# Mutating a minibinder against a phenylacetic acid degradation protein

The target is a bacterial phenylacetic acid degradation protein.

Target sequence: MKLEEQIDQALATLLPGHLGIRIEKASPEEVVGSLIVEERLCTYGGILHGGSVMALADTLGGVGAFLNLPPDRRTSTVESKTNFVRAAKIGTKVTATSRLMNKGRTLTLWQTEVRDAEGNLLALVSQTQMVVPA

Starting binder: SLSPEEILLRAKVLIMQAQIYAAKGDEEAERKFREALELLEEKFPGNPEAERVRRYILSMLEKMHQ

Modelled complex:
Amino acid sequence: MKLEEQIDQALATLLPGHLGIRIEKASPEEVVGSLIVEERLCTYGGILHGGSVMALADTLGGVGAFLNLPPDRRTSTVESKTNFVRAAKIGTKVTATSRLMNKGRTLTLWQTEVRDAEGNLLALVSQTQMVVPA
Amino acid sequence: SLSPEEILLRAKVLIMQAQIYAAKGDEEAERKFREALELLEEKFPGNPEAERVRRYILSMLEKMHQ
């Protein structure tokens, strides 16, 4: 079983699984994930909810941070800032790419680009993950 | 064949699954911890990084039997 499928199984009964988030690539340096914009993920007007965008990005940065940690530690989001650039309509596949920008002893910094199938930027996310006791 | 690095990442994800089950009181937690332990012992004997992971798994298994 591929690492990405294994992560999807781990998250299947949790928020990422409920949102239909699928891990396309997972490594300590880069995590790529996607979701299909379904009605239940939308706000008014068939537009992907900003909270869904934030949950997608948080999932990817969290996975990346986790893959960088010893097993007796956890990661927790300390700060996440999202700049929403463009709406995603119902039916669209949204792909997010989260990249490790800096790895310190207690913090990892992630930048995530969220894009539609045509490559248009939907959101840009900066996220700080903190190493905490398990 | 999987690199040592990939084996460690897979073991970490098995531990993640075990922790999720344990938080719910699900008996599957122990099975997932043991899967991770078996993977490390078969594929990665004697490696110092794997030893840290193995020690963590064993401590969790001990807690579950108390």

Every structure and outcome below is a computed prediction, with no laboratory measurement behind it.

1. Y56N replaces a tyrosine in the binder's third helix that rests on the target's loop residues P71 and D72. Against the starting binder, which is the first working design, the prediction in a word is worse, and by far. No reliable complex emerges. Asparagine is probably too small and polar to cover proline as an aromatic ring does.

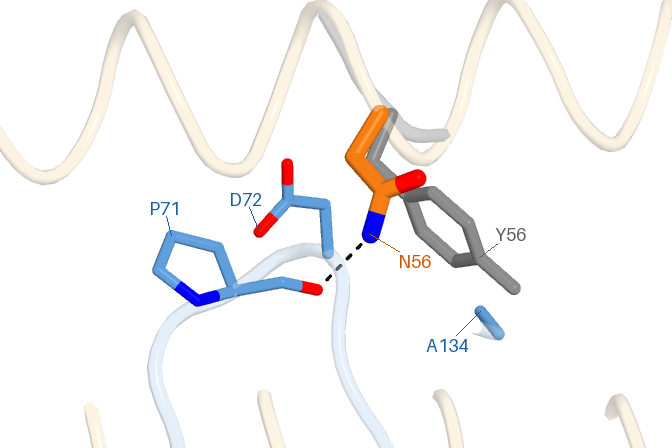
Y56N near target P71 and D72, with the old side chain gray, the new one orange and target residues blue. Only one of the repeated predictions is pictured each time, with dashes for its possible hydrogen bonds; only those that persist from model to model count as bonds in the text.

2. R10Y changes a first-helix arginine that touches target K2 and hydrogen-bonds to M1's backbone and, through its own backbone, to Q6. The binder's predicted hold is essentially unchanged. Tyrosine meets K2 and L3 and bonds to the M1 and L3 backbones, perhaps offsetting the lost Q6 bond. Arginine stays.

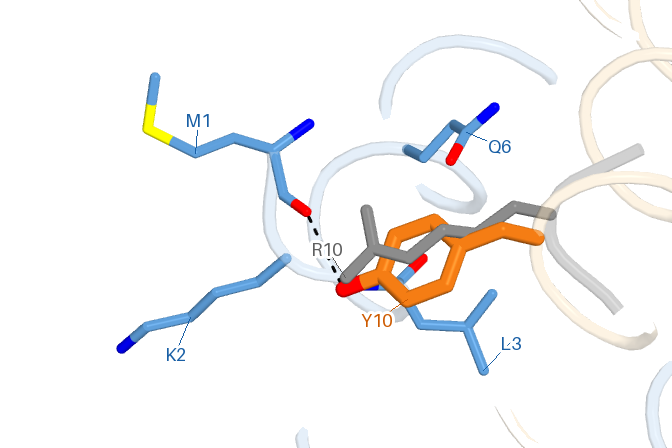
R10Y beside target M1, K2, L3 and Q6.

3. I15E+M16F+Y56K alters I15, which grazes target P71, M16, which lies against A10 and F66, and Y56. The modelled complex seems far more loosely bound and has no dependable arrangement. Losing the tyrosine ring could suffice, so the other mutations cannot be judged.

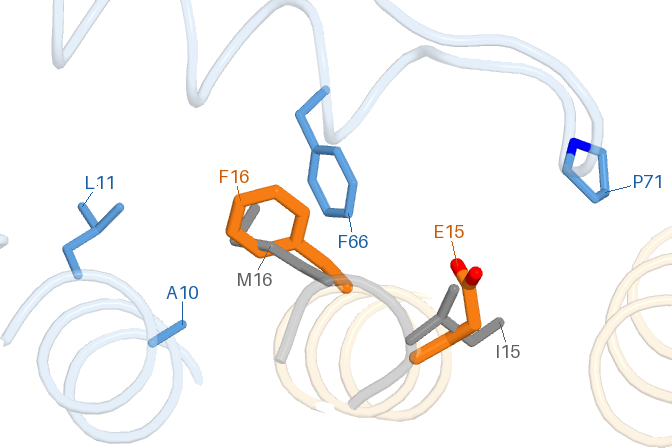
M16F and I15E with target A10, L11, F66 and P71.

4. L9F+R10F+R52Y changes R10 along with L9, nestled among target L3, P28 and L67, and R52, which touches P70 and pairs with D72 near the like-charged R73. The model says this likely diminishes binding. Placement is uncertain, and either crowding at position 9 or lost polar bonds might be responsible.

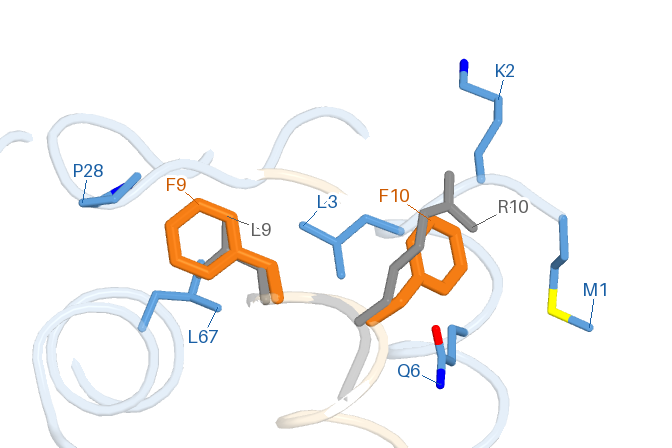
R10F and L9F with target M1, K2, L3, Q6, P28 and L67.

5. L9I+K12W+V13D+V53M changes L9 and other interface residues: K12 lies on target F66 and bonds to the L67 and L69 backbones, V13 meets Q6 and I7, and V53 meets P71. In short, the prediction is much worse, with no trustworthy docking. Tryptophan cannot reproduce lysine's reach to backbone carbonyls, and aspartate puts charge against I7, though neither effect is isolated.

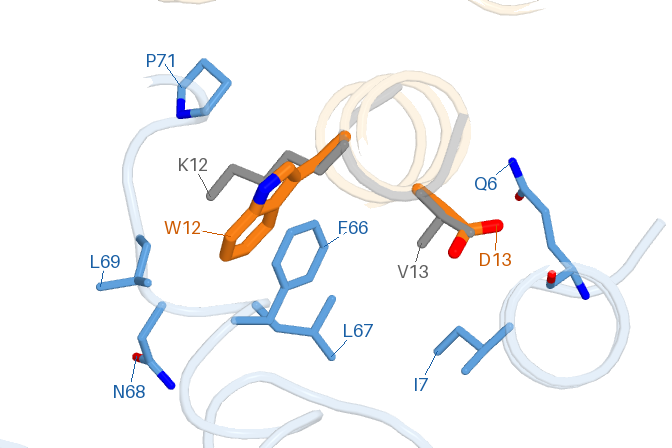
K12W and V13D, laid onto the earlier design's pose, with target Q6, I7, F66, L67 and L69.

6. R10P replaces the arginine beside target M1, K2 and Q6. The predicted hold is weaker. Proline only brushes L3 and Q6; binder M16 leaves A10, R52 leaves P70, and E6 approaches the target's like-charged E29. Proline lacks a backbone NH and strains helices, which may explain this wider shift.

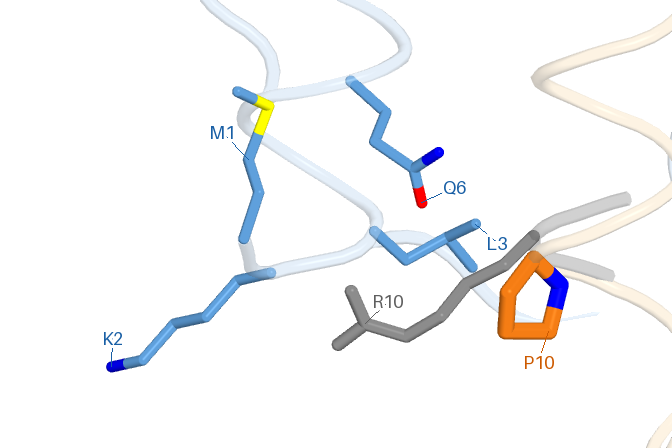
R10P beside target M1, K2, L3 and Q6.

7. I20G+A36G+Y56K+H65N changes I20, which touches target L14, Y56 on the P71 loop, and A36 and H65, which have no lasting target contact. The computed complex seems much looser, and its geometry is unreliable. Side-chain packing is probably lost at positions 20 and 56, while glycines may soften the helices.

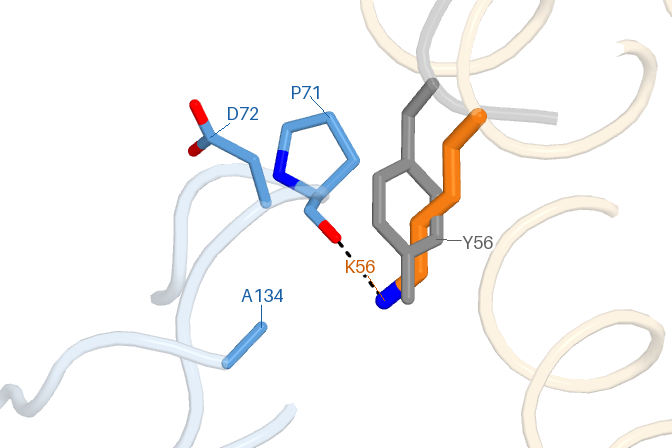
Y56K near target P71 and D72.

8. L9F+K12I+V53F+Y56M alters the binder's contacts with target L3, P28 and L67, with F66 and the nearby backbone, and with P71 and D72. According to the model, binding likely falls sharply, and no convincing complex forms. All the replacements are hydrophobic, suggesting that oiliness cannot substitute for shape and hydrogen bonding.

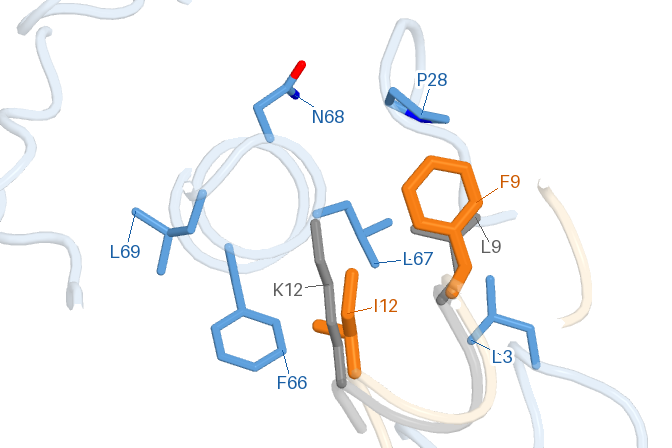
L9F and K12I with target L3, P28, F66, L67 and L69.

9. I15M+I20G+Y56K changes residues that graze target P71, touch L14 and cover P71 and D72, respectively. The predicted verdict is far worse, without a settled arrangement. Lysine might be expected to pair with D72, but here too it seems a poor replacement for the ring. The working design is still the starting binder.

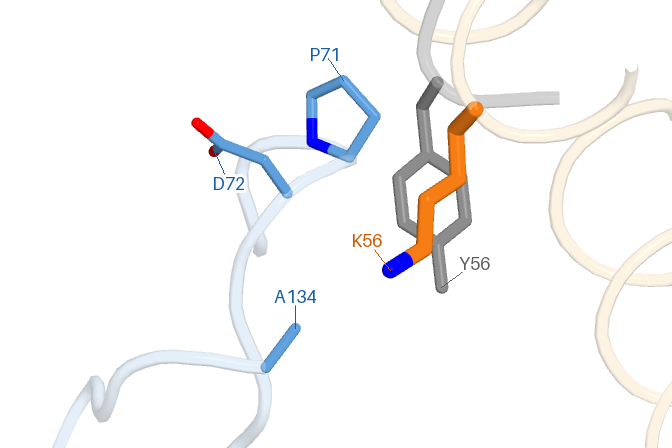
Y56K beside target P71 and D72.

10. R10H exchanges the arginine that contacts target M1, K2 and Q6. The binder's predicted hold is stronger. Histidine gives up the M1 bond but fits against K2, L3 and Q6 and hydrogen-bonds to Q6. Since tyrosine brought no gain, a compact ring able to bond with Q6 may be what matters. This mutant becomes the working design.

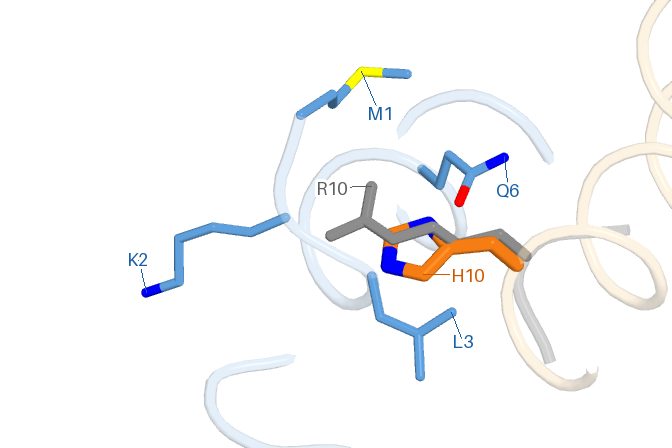
R10H beside target M1, K2, L3 and Q6.

11. L9F+K12R+R52A changes the leucine among target L3, P28 and L67, the lysine bonded to the L67 and L69 backbones, and the arginine paired with D72. The modelled complex seems far more loosely bound, with no credible placement. Larger side chains may fit poorly at positions 9 and 12, and alanine cannot form the salt bridge; their shares are unknown.

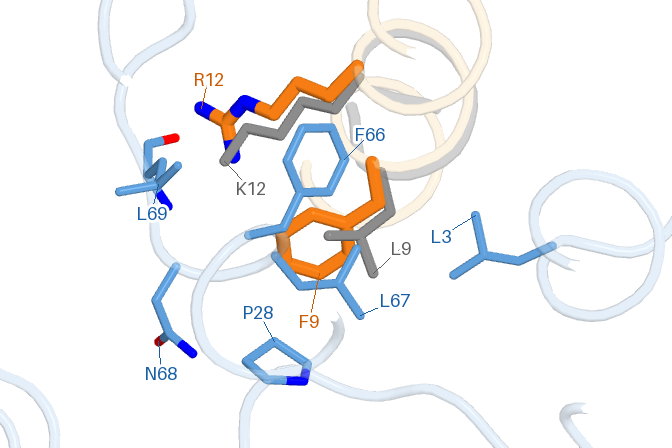
K12R and L9F with target L3, P28, F66, L67 and L69.

12. L9E+H10R+M16F+Y56K alters L9 in its nonpolar site, H10 at target Q6, M16 on F66 and Y56 on P71. The model indicates greatly diminished binding and cannot place the binder reliably. Burying glutamate among nonpolar residues would be costly, adding to the loss of the histidine and tyrosine.

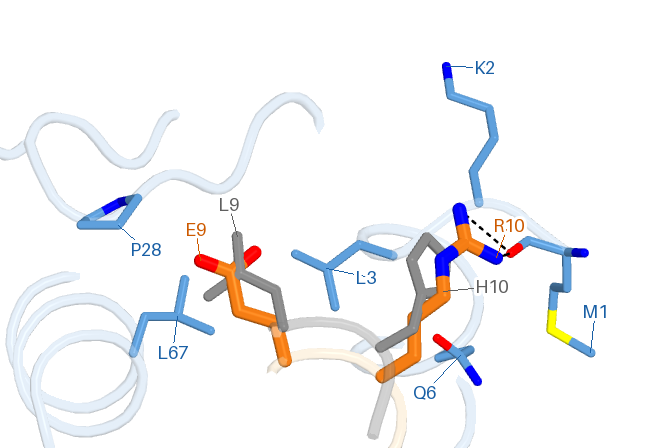
H10R and L9E with target M1, K2, L3, Q6, P28 and L67.

13. L14Y+F33Y+V53I changes L14, which brushes target Q6, F33, which has no stable target contact, and V53, which sits on P71. In a word, the prediction is better. Y14 still only brushes Q6, Y33 stays off the target, and I53 remains on P71. Isoleucine may cover the proline more fully, but the contacts do not explain the gain. All three mutations enter the working design.

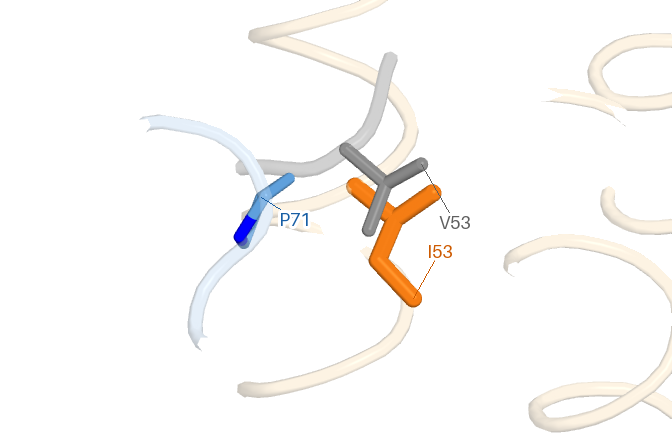
V53I beside target P71.

14. E5K+I20V+A36G+F44L changes I20, which lies against target A10 and L14, and three residues without persistent target contacts. The predicted hold is stronger. K5 forms a salt bridge with target E29, V20 keeps L14, and binder Q17 gains a hydrogen bond to Q9; G36 and L44 remain off the interface. The charge reversal is a plausible cause, though it is not tested alone. All four mutations are carried forward.

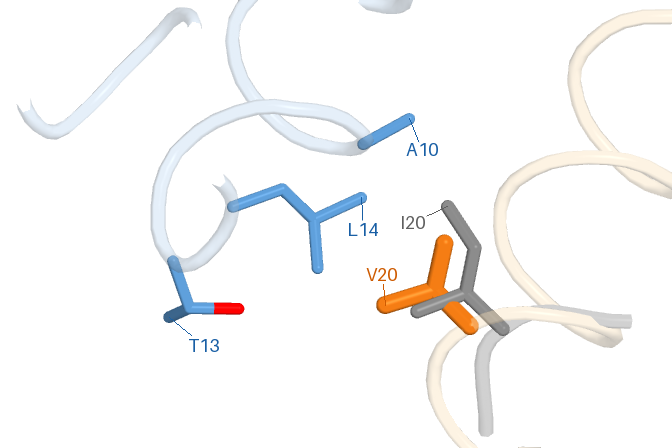
I20V with target A10, T13 and L14.

15. Y14V+Q17S+I53K alters Y14, now resting on target Q6, Q17, which bonds to Q6 and Q9 and touches A10, and I53 on P71. The computed complex seems much more loosely bound. V14 scarcely reaches Q6, S17 retains only A10, and K53 leaves P71. Binder H10 also loses its backbone bond to Q6, K12 its bond to L67, and M16 its contact with A10. Shorter side chains and a charge facing proline probably unseat the binder together.

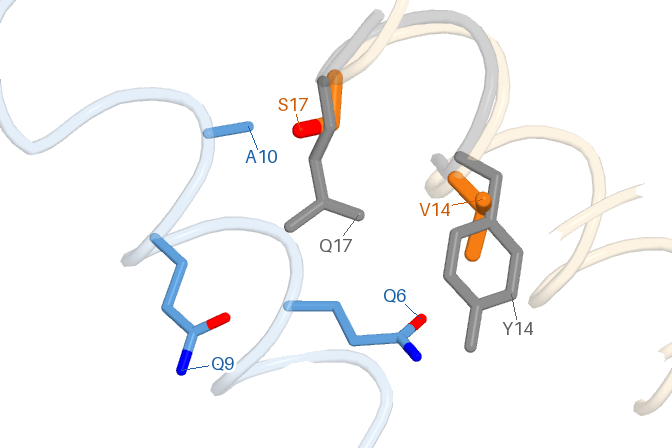
Q17S and Y14V with target Q6, Q9 and A10.

16. L9H replaces the leucine among target L3, P28 and L67. From what the model says, binding likely drops steeply, and no dependable complex remains. This lone mutation suggests that a flat, polar ring cannot replace leucine in a nonpolar site, even though histidine suits the next position.

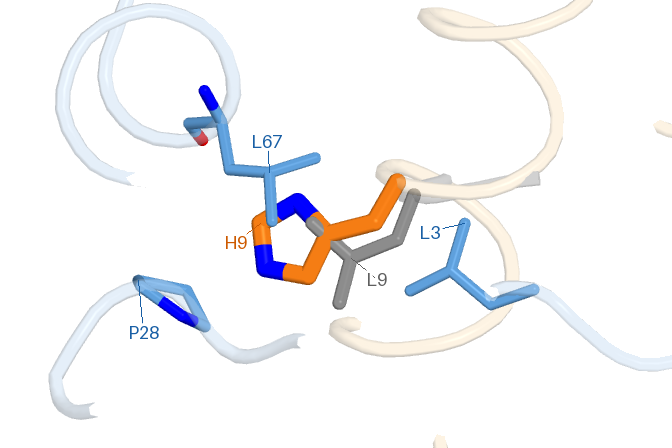
L9H among target L3, P28 and L67.

17. H10R+M16F+Y56K changes H10, bonded to target Q6, M16 against A10 and F66, and Y56 on P71 and D72. Summed up, the prediction is far worse, with the binder's position unresolved. Reversing the helpful histidine mutation and removing the tyrosine could account for this without any contribution from M16F.

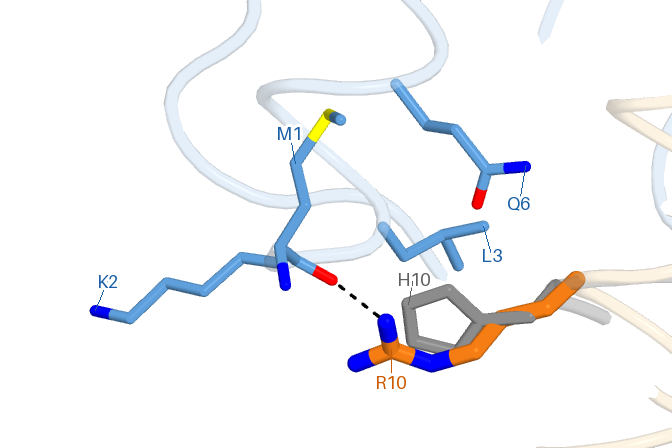
H10R beside target M1, K2, L3 and Q6.

The best design overall is mutant 14, which carries E5K+R10H+L14Y+I20V+F33Y+A36G+F44L+V53I. Its interface is confidently modelled, and it is predicted to bind far better than the starting binder.

Final binder: SLSPKEILLHAKVYIMQAQVYAAKGDEEAERKYREGLELLEEKLPGNPEAERIRRYILSMLEKMHQ

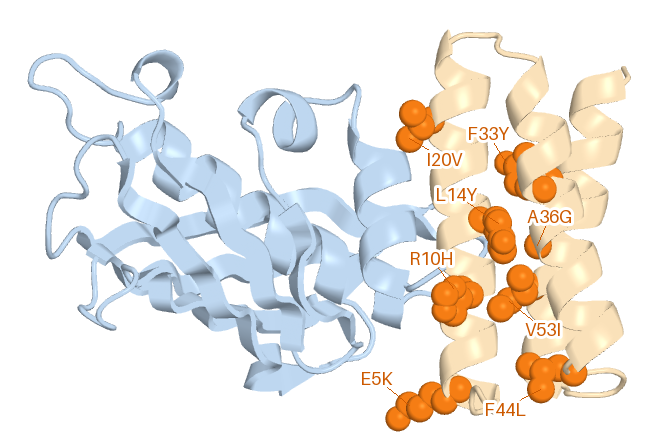
The final complex, with the target pale blue, the binder pale orange and side chains that differ from the start as orange spheres.

The predictions favor a binder whose first helix lies along the target's N-terminal helix while its third covers the P71 loop. Single mutations give the clearest guidance: leucine at position 9 against target L3, P28 and L67, histidine at 10 bonding to Q6, and tyrosine at 56 over P71 and D72.

With less certainty, since these positions change only in groups, the predictions favor nonpolar side chains at 13, 16, 20 and 53, facing target I7, F66, L14 and P71, respectively. They also support K12 reaching the L67 and L69 backbones, Y14 resting on Q6, Q17 bonding to Q6 and Q9, and K5 opposite E29. Binder R52 ends up against P71, so its earlier salt bridge appears dispensable.

They disfavor a polar residue at position 9, proline at 10 and loss of the ring at 56. More tentatively, they argue against charge at 13 or 53 and shortened side chains at 14 and 17.